The target, a helix-turn-helix transcriptional regulator from Enterobacteriaceae: MDSYKIAYLLSRIHEIEPLVYSLSVSTDITFTEKIKKIIESDLSRNWKLMDLRDILHMSEVSIRKKLEKENNNFNALVLDIRMHHAAKMITSTEKHINSIAYDVGYTSTSYFIRNFKSYFGITPKQFSLKVKRNN

The starting binder, an antibody Fv: VH: QVQLVQSGAEVKKPGASVKVSCKGSGYTSTFSAMHWVRQAPGQRLEWIGEIIIHVGLIRYNQKFKGRVTLTVDISASTAYMELSSLRSEDTAVYYCARQHLALLSNNIWGQGTLVTVSS VL: DVVMTQSPLSLPVTPGEPASISCRSSQSLLHSNGKTYLNWYLQKPGQSPQLLIYGASNRASGVPDRFSGSGSGTDFTLKISRVEAEDVGVYYCMQLFERPYTFGQGTKVEIK

Predicted structure:
Amino acid sequence: MDSYKIAYLLSRIHEIEPLVYSLSVSTDITFTEKIKKIIESDLSRNWKLMDLRDILHMSEVSIRKKLEKENNNFNALVLDIRMHHAAKMITSTEKHINSIAYDVGYTSTSYFIRNFKSYFGITPKQFSLKVKRNN
Amino acid sequence: QVQLVQSGAEVKKPGASVKVSCKGSGYTSTFSAMHWVRQAPGQRLEWIGEIIIHVGLIRYNQKFKGRVTLTVDISASTAYMELSSLRSEDTAVYYCARQHLALLSNNIWGQGTLVTVSS
Amino acid sequence: DVVMTQSPLSLPVTPGEPASISCRSSQSLLHSNGKTYLNWYLQKPGQSPQLLIYGASNRASGVPDRFSGSGSGTDFTLKISRVEAEDVGVYYCMQLFERPYTFGQGTKVEIK
């Protein structure tokens, strides 16, 4: 296993640690934040409500209702998480766009590019040029 | 419940600069853009620009390019709009508005900041 | 820039009656992703704008069901099925299809 894959895996472990720490200090985290931490623990996974059903031992209907009470929904939350992590990867790494698309859970680079453009208003390449010039 | 609170009214001379603040809550967990919009007396609303919180992507209306700067202080949950080389036609109420990027029903406006530019 | 044109610019209404506001864009606001980038806002007297409708037809959270939006492409309509006294103010359409984002002139709704 290359050093960069080891560093990536260690980065994912550090992402899990803040979730565990947060739970140990506070009992008032939102259900949305709990779901966000679960998704972020395995970002490249093709997350479905049935995955959360199995992890949380809750019905899909119950998960939807708890998110709705917090003015949220599963598909929007996944999109938010994927797009913001993709943007951070573009800013902080030299990874190719197809690798970033895979890392945030897309099997199609062209679909990732369309969603990124719809979400941010510019393509991942345009975003990279704009933010790297400003840094 | 989230509310955006803007800094108080300002009176400026032509050629000066103004920096309007917009304080909210929850920026650390928010997937939102902060928009800036102004309304001169008796005029339609005019979009100034946006900054996407946490990502640092900034877009300006070309009309204001070179005179406007948008920034965010994440730890203070405060966005800023600075407008330089002020002219009398910049007299307006300036609004910040937070728009959630995926949950489009989620939109919150500040109370507005009157900026008056006079000799 | 996309030009947004509202009509009428002034709309005196009688409480309990319906009202209709038109908004036209200089180009289609329908994106290839299937979404329409048109919002409606109400600015009540002395207040900041508040979102009423997003995506041409979707009511924002907390907006009464007497408000409805319709249209696609370049022609859009906001309807109020039964106007109430609290509905007075200036209504704006806004396109979010292409930067810079632009607003219509506003339609002032007032009780006659």
């Amino acid at each position: 296993m290359d050093s960069y894959k080891i560093a990536y895996l260690l980065s994912r472990i550090h992402e899990i640690e803040p979730l565990v720490y947060s739970l140990s200090v506070s009992t008032d985290i939102t259900f949305t934040e709990k779901i966000k931490k679960i998704i972020e623990s395995d970002l490249s996974r093709n997350w479905k409500l049935m995955d959360l059903r199995d992890i949380l031992h809750m019905s899909e209907v119950s998960i939807r209702k708890k998110l709705e009470k917090e003015n949220n929904n599963f598909n929007a939350l996944v999109l938010d998480i994927r797009m913001h992590h993709a943007a951070k990867m573009i800013t902080s790494t030299e990874k190719h766009i197809n690798s970033i698309a895979y890392d945030v859970g897309y099997t199609s680079t062209s679909y990732f590019i369309r969603n990124f453009k719809s979400y941010f208003g510019i393509t991942p390449k345009q975003f990279s040029l704009k933010v790297k010039r400003n840094n | 419940q989230v509310q955006l609170v803007q800094s108080g009214a300002e009176v400026k001379k032509p050629g000066a600069s103004v920096k309007v603040s917009c304080k909210g809550s929850g920026y650390t967990s928010t997937f939102s853009a902060m928009h800036w919009v102004r309304q001169a007396p008796g005029q339609r609303l005019e979009w100034i620009g946006e900054i996407i919180i946490h990502v640092g992507l900034i877009r300006y209306n070309q009309k204001f390019k070179g005179r406007v700067t948008l920034t965010v202080d994440i730890s203070a949950s405060t966005a800023y709009m600075e407008l330089s080389s002020l002219r009398s036609e910049d007299t307006a109420v300036y609004y910040c508005a937070r728009q959630h990027l995926a949950l489009l029903s989620n939109n919150i406006w500040g109370q507005g900041t009157l900026v008056t530019v006079s000799s | 820039d996309v030009v947004m044109t509202q009509s009428p610019l002034s709309l005196p209404v009688t409480p309990g009656e319906p009202a209709s506001i038109s908004c036209r864009s200089s180009q289609s606001l329908l994106h290839s992703n299937g979404k329409t980038y048109l919002n409606w806002y109400l600015q009540k007297p002395g207040q900041s704008p508040q979102l009423l409708i997003y995506g041409a037809s979707n009511r924002a959270s907390g907006v009464p069901d007497r408000f409805s939006g319709s249209g696609s492409g370049t022609d859009f309509t906001l309807k109020i099925s039964r106007v109430e006294a609290e509905d007075v103010g200036v209504y704006y359409c806004m396109q979010l299809f292409e930067r810079p984002y632009t607003f219509g002139q506003g339609t002032k709704v007032e009780i006659k």

The site is mostly helical. VH covers the target around Asp80 and His84 and a hydrophobic patch of Tyr119, Phe120, Ile122 and Phe127, while VL reaches Ser118. Binder residues carry a VH or VL label, and all others belong to the target. Numbering runs sequentially along each chain, not by an antibody scheme. The structures are models, so every effect on binding is predicted rather than measured.

## Round 1: VH 31, 53 and 105

Valine goes in place of VH Phe31, methionine in place of VH Ile53 and lysine in place of VH Ser105. The phenylalanine rests against Lys36, Asp80, Ile81 and His84, the isoleucine grazes His84, and the serine has no stable partner. Together, these substitutions greatly weaken predicted binding. No reliable complex emerges, and the blame cannot yet be divided.

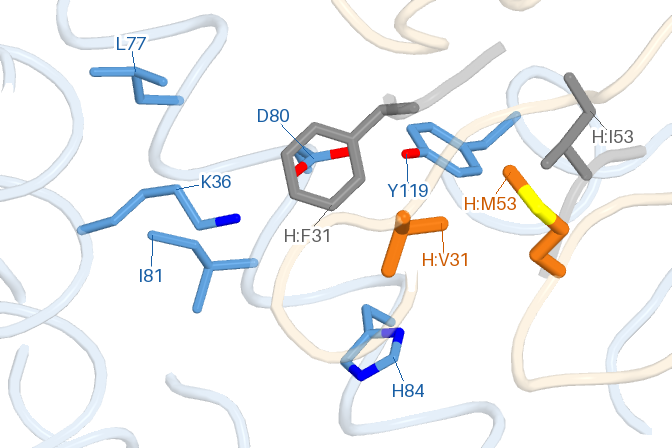
Valine in place of VH Phe31 and methionine in place of VH Ile53 near Asp80 and His84, with old side chains gray, new ones orange and target residues blue. The close-ups each come from a single predicted structure, whose polar contacts are dashed; the text counts only contacts that most of the models share.

## Round 2: VH 59 and 102, VL 33

This round puts lysine in place of VH Arg59, tyrosine in place of VH Ala102 and aspartate in place of VL Asn33. The arginine hydrogen-bonds to Phe120's backbone, the alanine sits against Ala76 and Leu79, and the asparagine hydrogen-bonds to Ser118. The model suggests that affinity ends up far lower, with no dependable placement. Crowding by tyrosine is one possible cause.

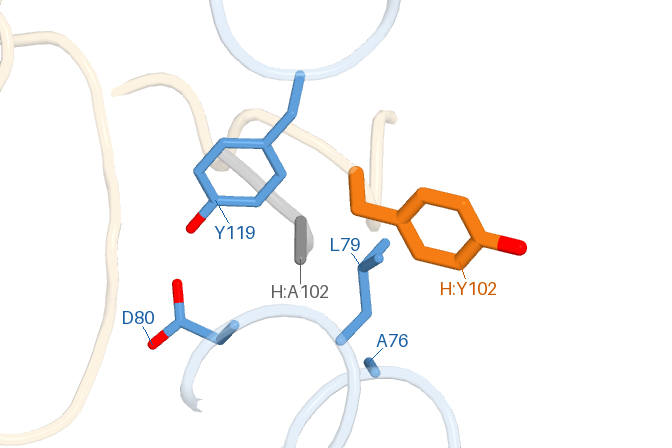
Tyrosine in place of VH Ala102, beside Ala76 and Leu79.

## Round 3: VH 31

Valine in place of VH Phe31 now comes alone, replacing the ring against Ile81 and His84. The predicted verdict is severe impairment. The antibody finds no convincing position, probably because a short, branched side chain fits this surface poorly.

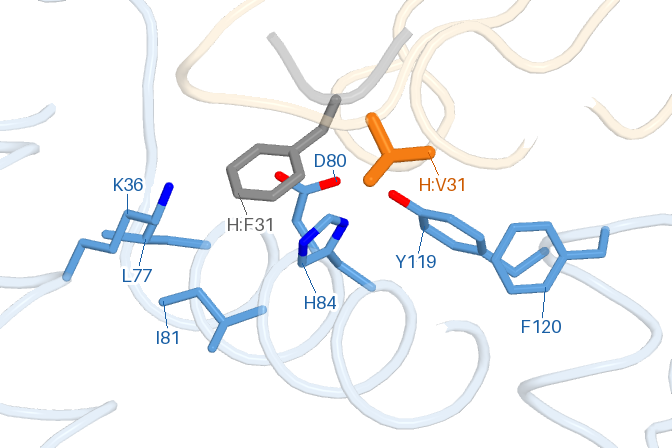
Valine in place of VH Phe31, near Lys36, Ile81 and His84.

## Round 4: VH 59

Glycine in place of VH Arg59 removes the side chain that bonds to Phe120's backbone. Computed affinity drops steeply. The modeled complex becomes unreliable, perhaps because glycine leaves a gap and loosens CDR-H2.

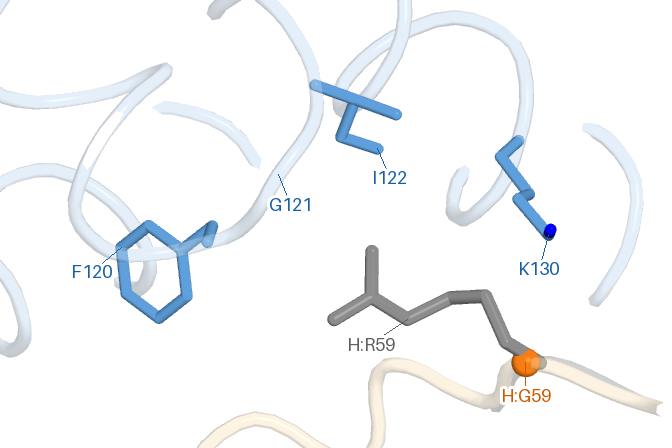
Glycine in place of VH Arg59, overlaid on the earlier pose near Phe120 and Ile122.

## Round 5: VH 31, VL 33 and 101

Methionine goes in place of VH Phe31, aspartate in place of VL Asn33 and leucine in place of VL Tyr101. The first two positions contact the His84 surface and Ser118 respectively, and the third has no regular partner. For predicted binding, the set is roughly neutral, so the starting design remains the current lead.

The antibody shifts. Methionine meets His84, Tyr119 and Phe120, while the aspartate and VL Tyr37 both hydrogen-bond to Ser118. A flexible hydrophobic chain may stand in for the ring, at least in this company.

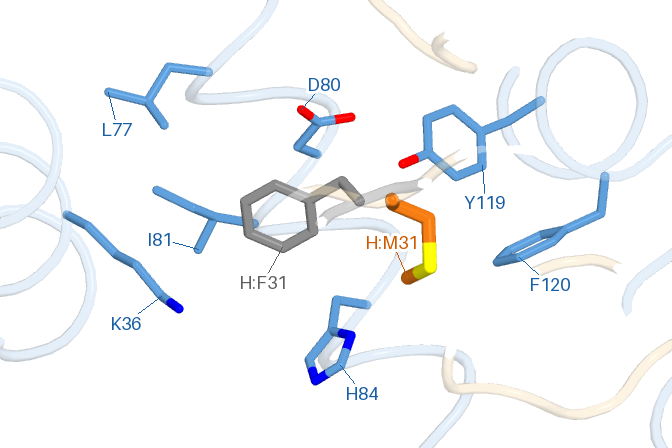
Methionine in place of VH Phe31, near His84, Tyr119 and Phe120.

## Round 6: VH 101

Tyrosine in place of VH Leu101 changes a CDR-H3 residue that leans on Tyr119. The substitution sharply weakens modeled binding. No trustworthy pose remains, suggesting that the rigid ring is too bulky here.

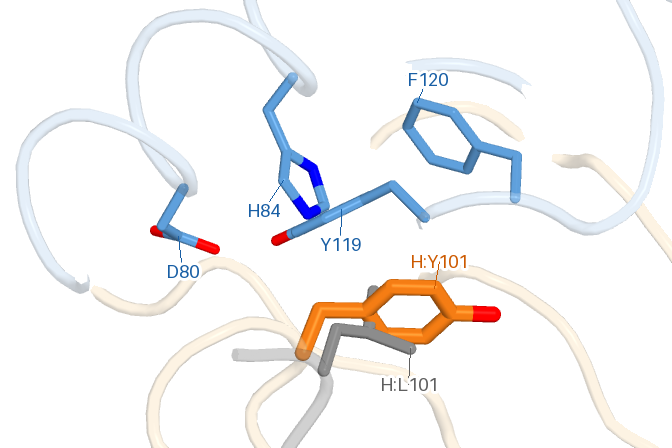
Tyrosine in place of VH Leu101, near Asp80 and Tyr119.

## Round 7: VH 101 and 103, VL 33

Next come proline in place of VH Leu101, isoleucine in place of VH Leu103 and phenylalanine in place of VL Asn33. The originals contact Tyr119, Asn72 and Ser118 respectively. The model puts affinity much lower than before and cannot place the antibody with confidence. Proline may distort CDR-H3, though its effect is not isolated.

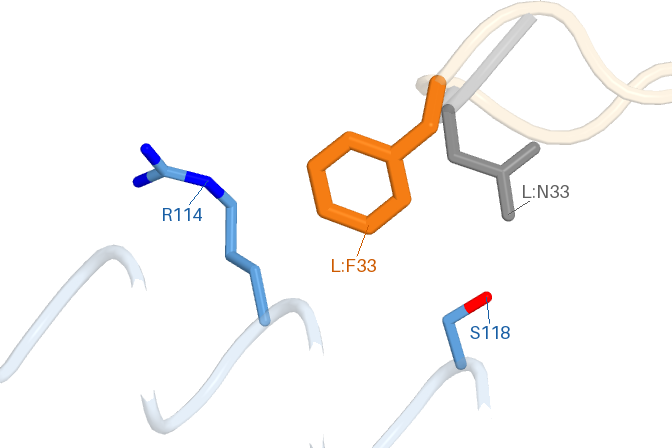
Phenylalanine in place of VL Asn33, overlaid on the earlier pose near Arg114 and Ser118.

## Round 8: VH 59

Isoleucine in place of VH Arg59 swaps a hydrogen-bond donor to Phe120 for a hydrocarbon. The computed verdict is essentially no change, and it is not kept. Isoleucine brushes Phe120 and Ile122, while VL His31 settles against Ser118 and VL Arg99 against Gly121. The hydrogen bond seems dispensable when other contacts compensate.

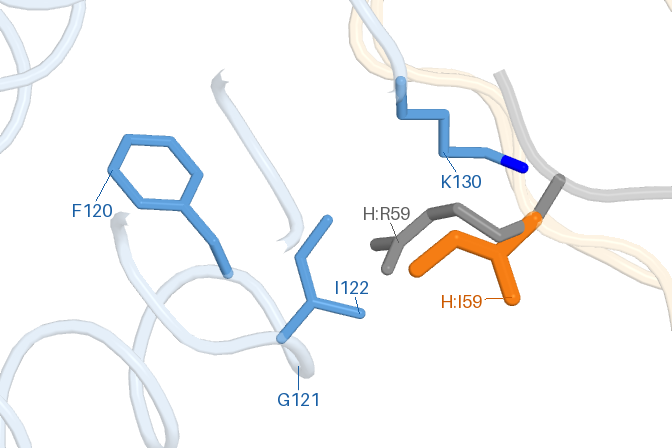
Isoleucine in place of VH Arg59, near Phe120, Gly121 and Ile122.

## Round 9: VH 56

Asparagine goes in place of VH Gly56, which has no lasting target contact. Predicted affinity climbs, making this the current lead. The asparagine only skims Val131, too little to explain the gain. It might influence the loop holding its hydrophobic neighbors, VH Val55 and VH Leu57.

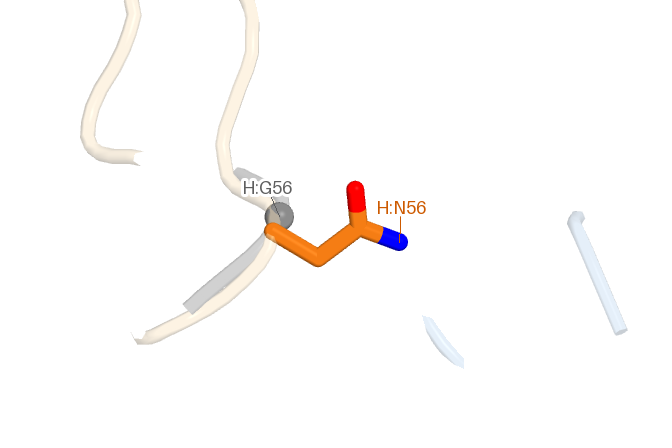
Asparagine in place of VH Gly56, with no target residue close enough to draw.

## Round 10: VL 31

Aspartate in place of VL His31 alters a residue that lightly touches Lys117. As far as modeled binding goes, this is about neutral, and the current lead stands. Despite its negative charge, aspartate finds no steady partner in that lysine or elsewhere on the target.

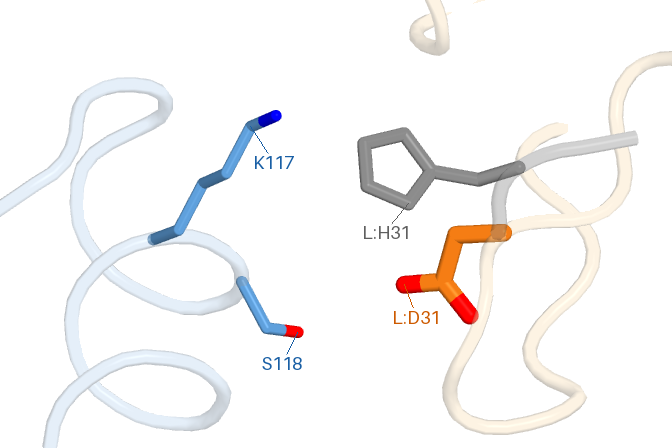
Aspartate in place of VL His31, near Lys117 and Ser118.

## Round 11: VH 101

Methionine goes in place of VH Leu101, the neighbor of Tyr119. This substitution strengthens predicted binding and joins the current lead. Methionine reaches both Tyr119 and Phe120, and the backbone of VH Ala102 gains a hydrogen bond to Asp80. An unbranched chain probably lets the loop settle more snugly.

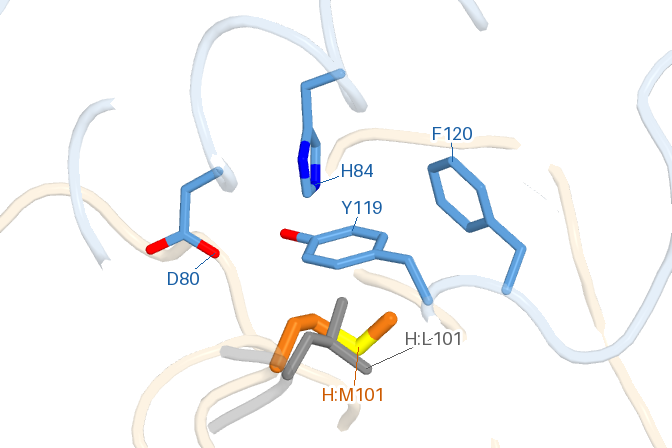
Methionine in place of VH Leu101, near Asp80, Tyr119 and Phe120.

## Round 12: VH 58

Tryptophan in place of VH Ile58 enlarges a residue that just reaches Lys130. The model suggests lower affinity than before, so the isoleucine stays. Tryptophan does lie against Asn134, and the contacts alone do not explain the loss.

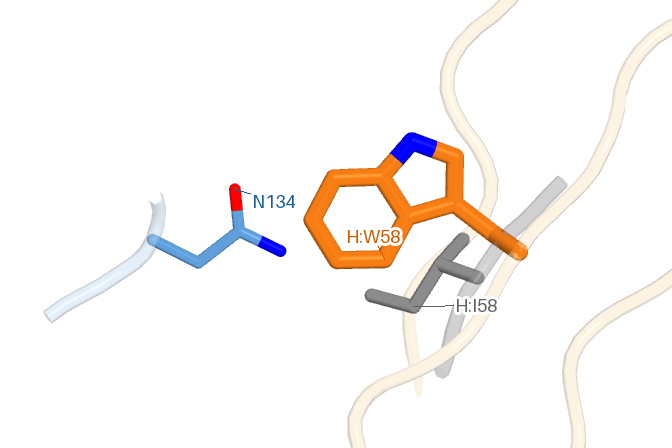
Tryptophan in place of VH Ile58, beside Asn134.

## Round 13: VH 54 and 100, VL 31

This round combines glutamine in place of VH His54, arginine in place of VH His100 and aspartate in place of VL His31. The first histidine grazes His84, the second hydrogen-bonds to Asp80, and the third now lacks a stable contact. The predicted verdict is improvement, and all three enter the current lead.

Arginine forms a salt bridge with Asp80 and a hydrogen bond to Asn72. Glutamine still only grazes His84, aspartate stays unengaged, and VL Asn33 loses its bond to Ser118. The charge pair is the likeliest contributor, but arginine is not tested alone.

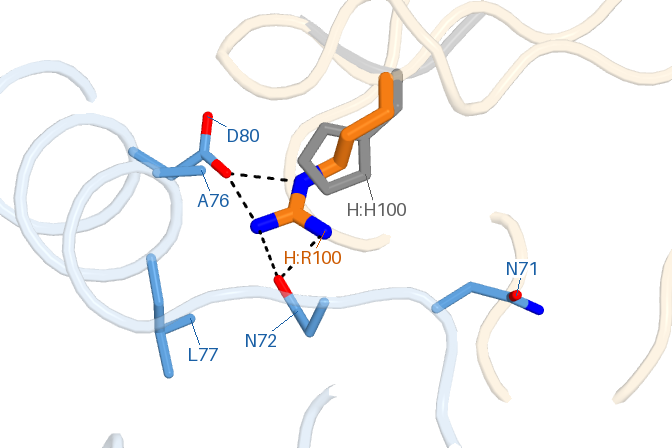
Arginine in place of VH His100, near Asn72 and Asp80.

## Round 14: VH 99

Methionine goes in place of VH Gln99, which makes no consistent target contact. Computed affinity slips, and the substitution is dropped. Methionine makes none either. VL Asn33 gains a hydrogen bond to Asn115, but VH Leu57 leaves Ile122 and VH Asn106 loses its bond to Asn71's backbone. The glutamine may support the interface indirectly.

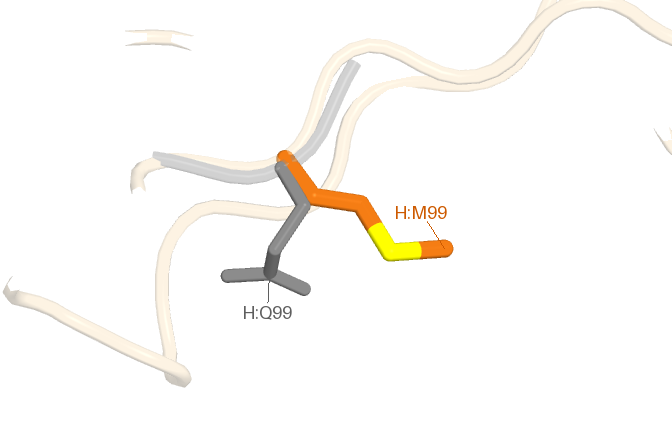
Methionine in place of VH Gln99, with no target residue near enough to show.

## Round 15: VH 31, 53 and 107

Glycine goes in place of VH Phe31, proline in place of VH Ile53 and threonine in place of VH Asn107. Only the phenylalanine steadily engages the target, at Lys36, Leu77, Asp80, Ile81 and His84. For predicted binding, the combination is detrimental, and it is set aside.

Glycine's backbone hydrogen-bonds to His84, as does VH Thr30 to Lys36, VL Asp31 to Ser118 and VL Asn33 to Asn115. These bonds apparently cannot offset losing the ring's packing and the contact between VH Leu57 and Ile122, though any of the substitutions could contribute.

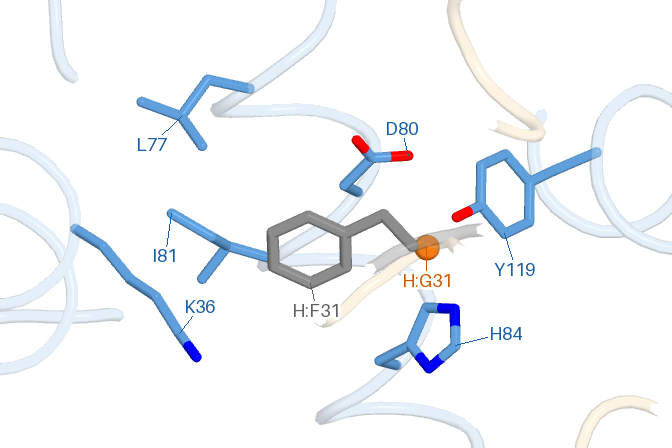
Glycine in place of VH Phe31, near Lys36, Ile81 and His84.

## Round 16: VH 101

Tyrosine in place of VH Met101 replaces the chain lying against Tyr119 and Phe120. The substitution greatly weakens modeled binding and is not kept. As in round 6, no credible pose results, again suggesting too little room for the ring.

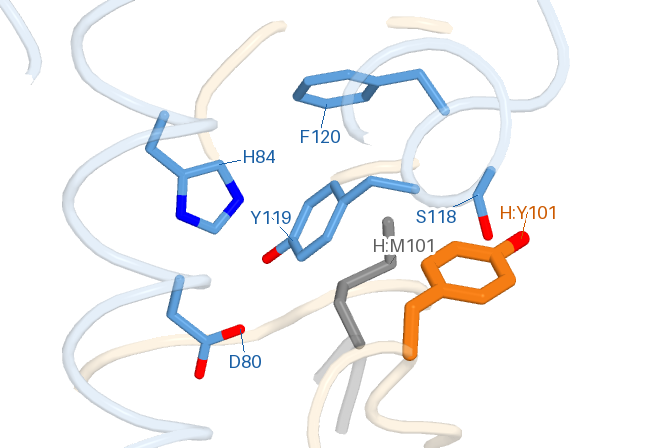
Tyrosine in place of VH Met101, near His84, Tyr119 and Phe120.

## The resulting design

The best design overall comes from round 13: VH: QVQLVQSGAEVKKPGASVKVSCKGSGYTSTFSAMHWVRQAPGQRLEWIGEIIIQVNLIRYNQKFKGRVTLTVDISASTAYMELSSLRSEDTAVYYCARQRMALLSNNIWGQGTLVTVSS VL: DVVMTQSPLSLPVTPGEPASISCRSSQSLLDSNGKTYLNWYLQKPGQSPQLLIYGASNRASGVPDRFSGSGSGTDFTLKISRVEAEDVGVYYCMQLFERPYTFGQGTKVEIK

It carries VH Gln54, VH Asn56, VH Arg100, VH Met101 and VL Asp31, and is predicted to bind far better than the start.

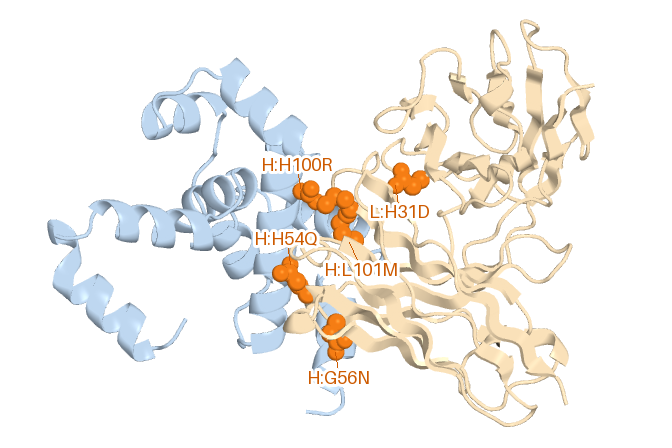
The whole final complex, with the target pale blue, the binder pale orange and side chains that differ from the start as orange spheres.

## What this target wants

The predictions favor a largely hydrophobic interface carried by VH. VH Ile52, VH Val55 and VH Leu57 cover the Phe120 patch, joined by a flexible methionine at VH 101. VH 31 suits a large hydrophobic side chain, such as phenylalanine or possibly methionine, and VH 59 accepts arginine or isoleucine.

Around Asp80, the favored design offers a positive charge at VH 100 and a backbone hydrogen bond from the small VH Ala102. The models also prefer asparagine at VH 56 and glutamine at VH 99, despite little or no direct contact.

They argue against valine at VH 31, tryptophan at VH 58, glycine at VH 59 and tyrosine at VH 101, and against trading broad packing for scattered hydrogen bonds.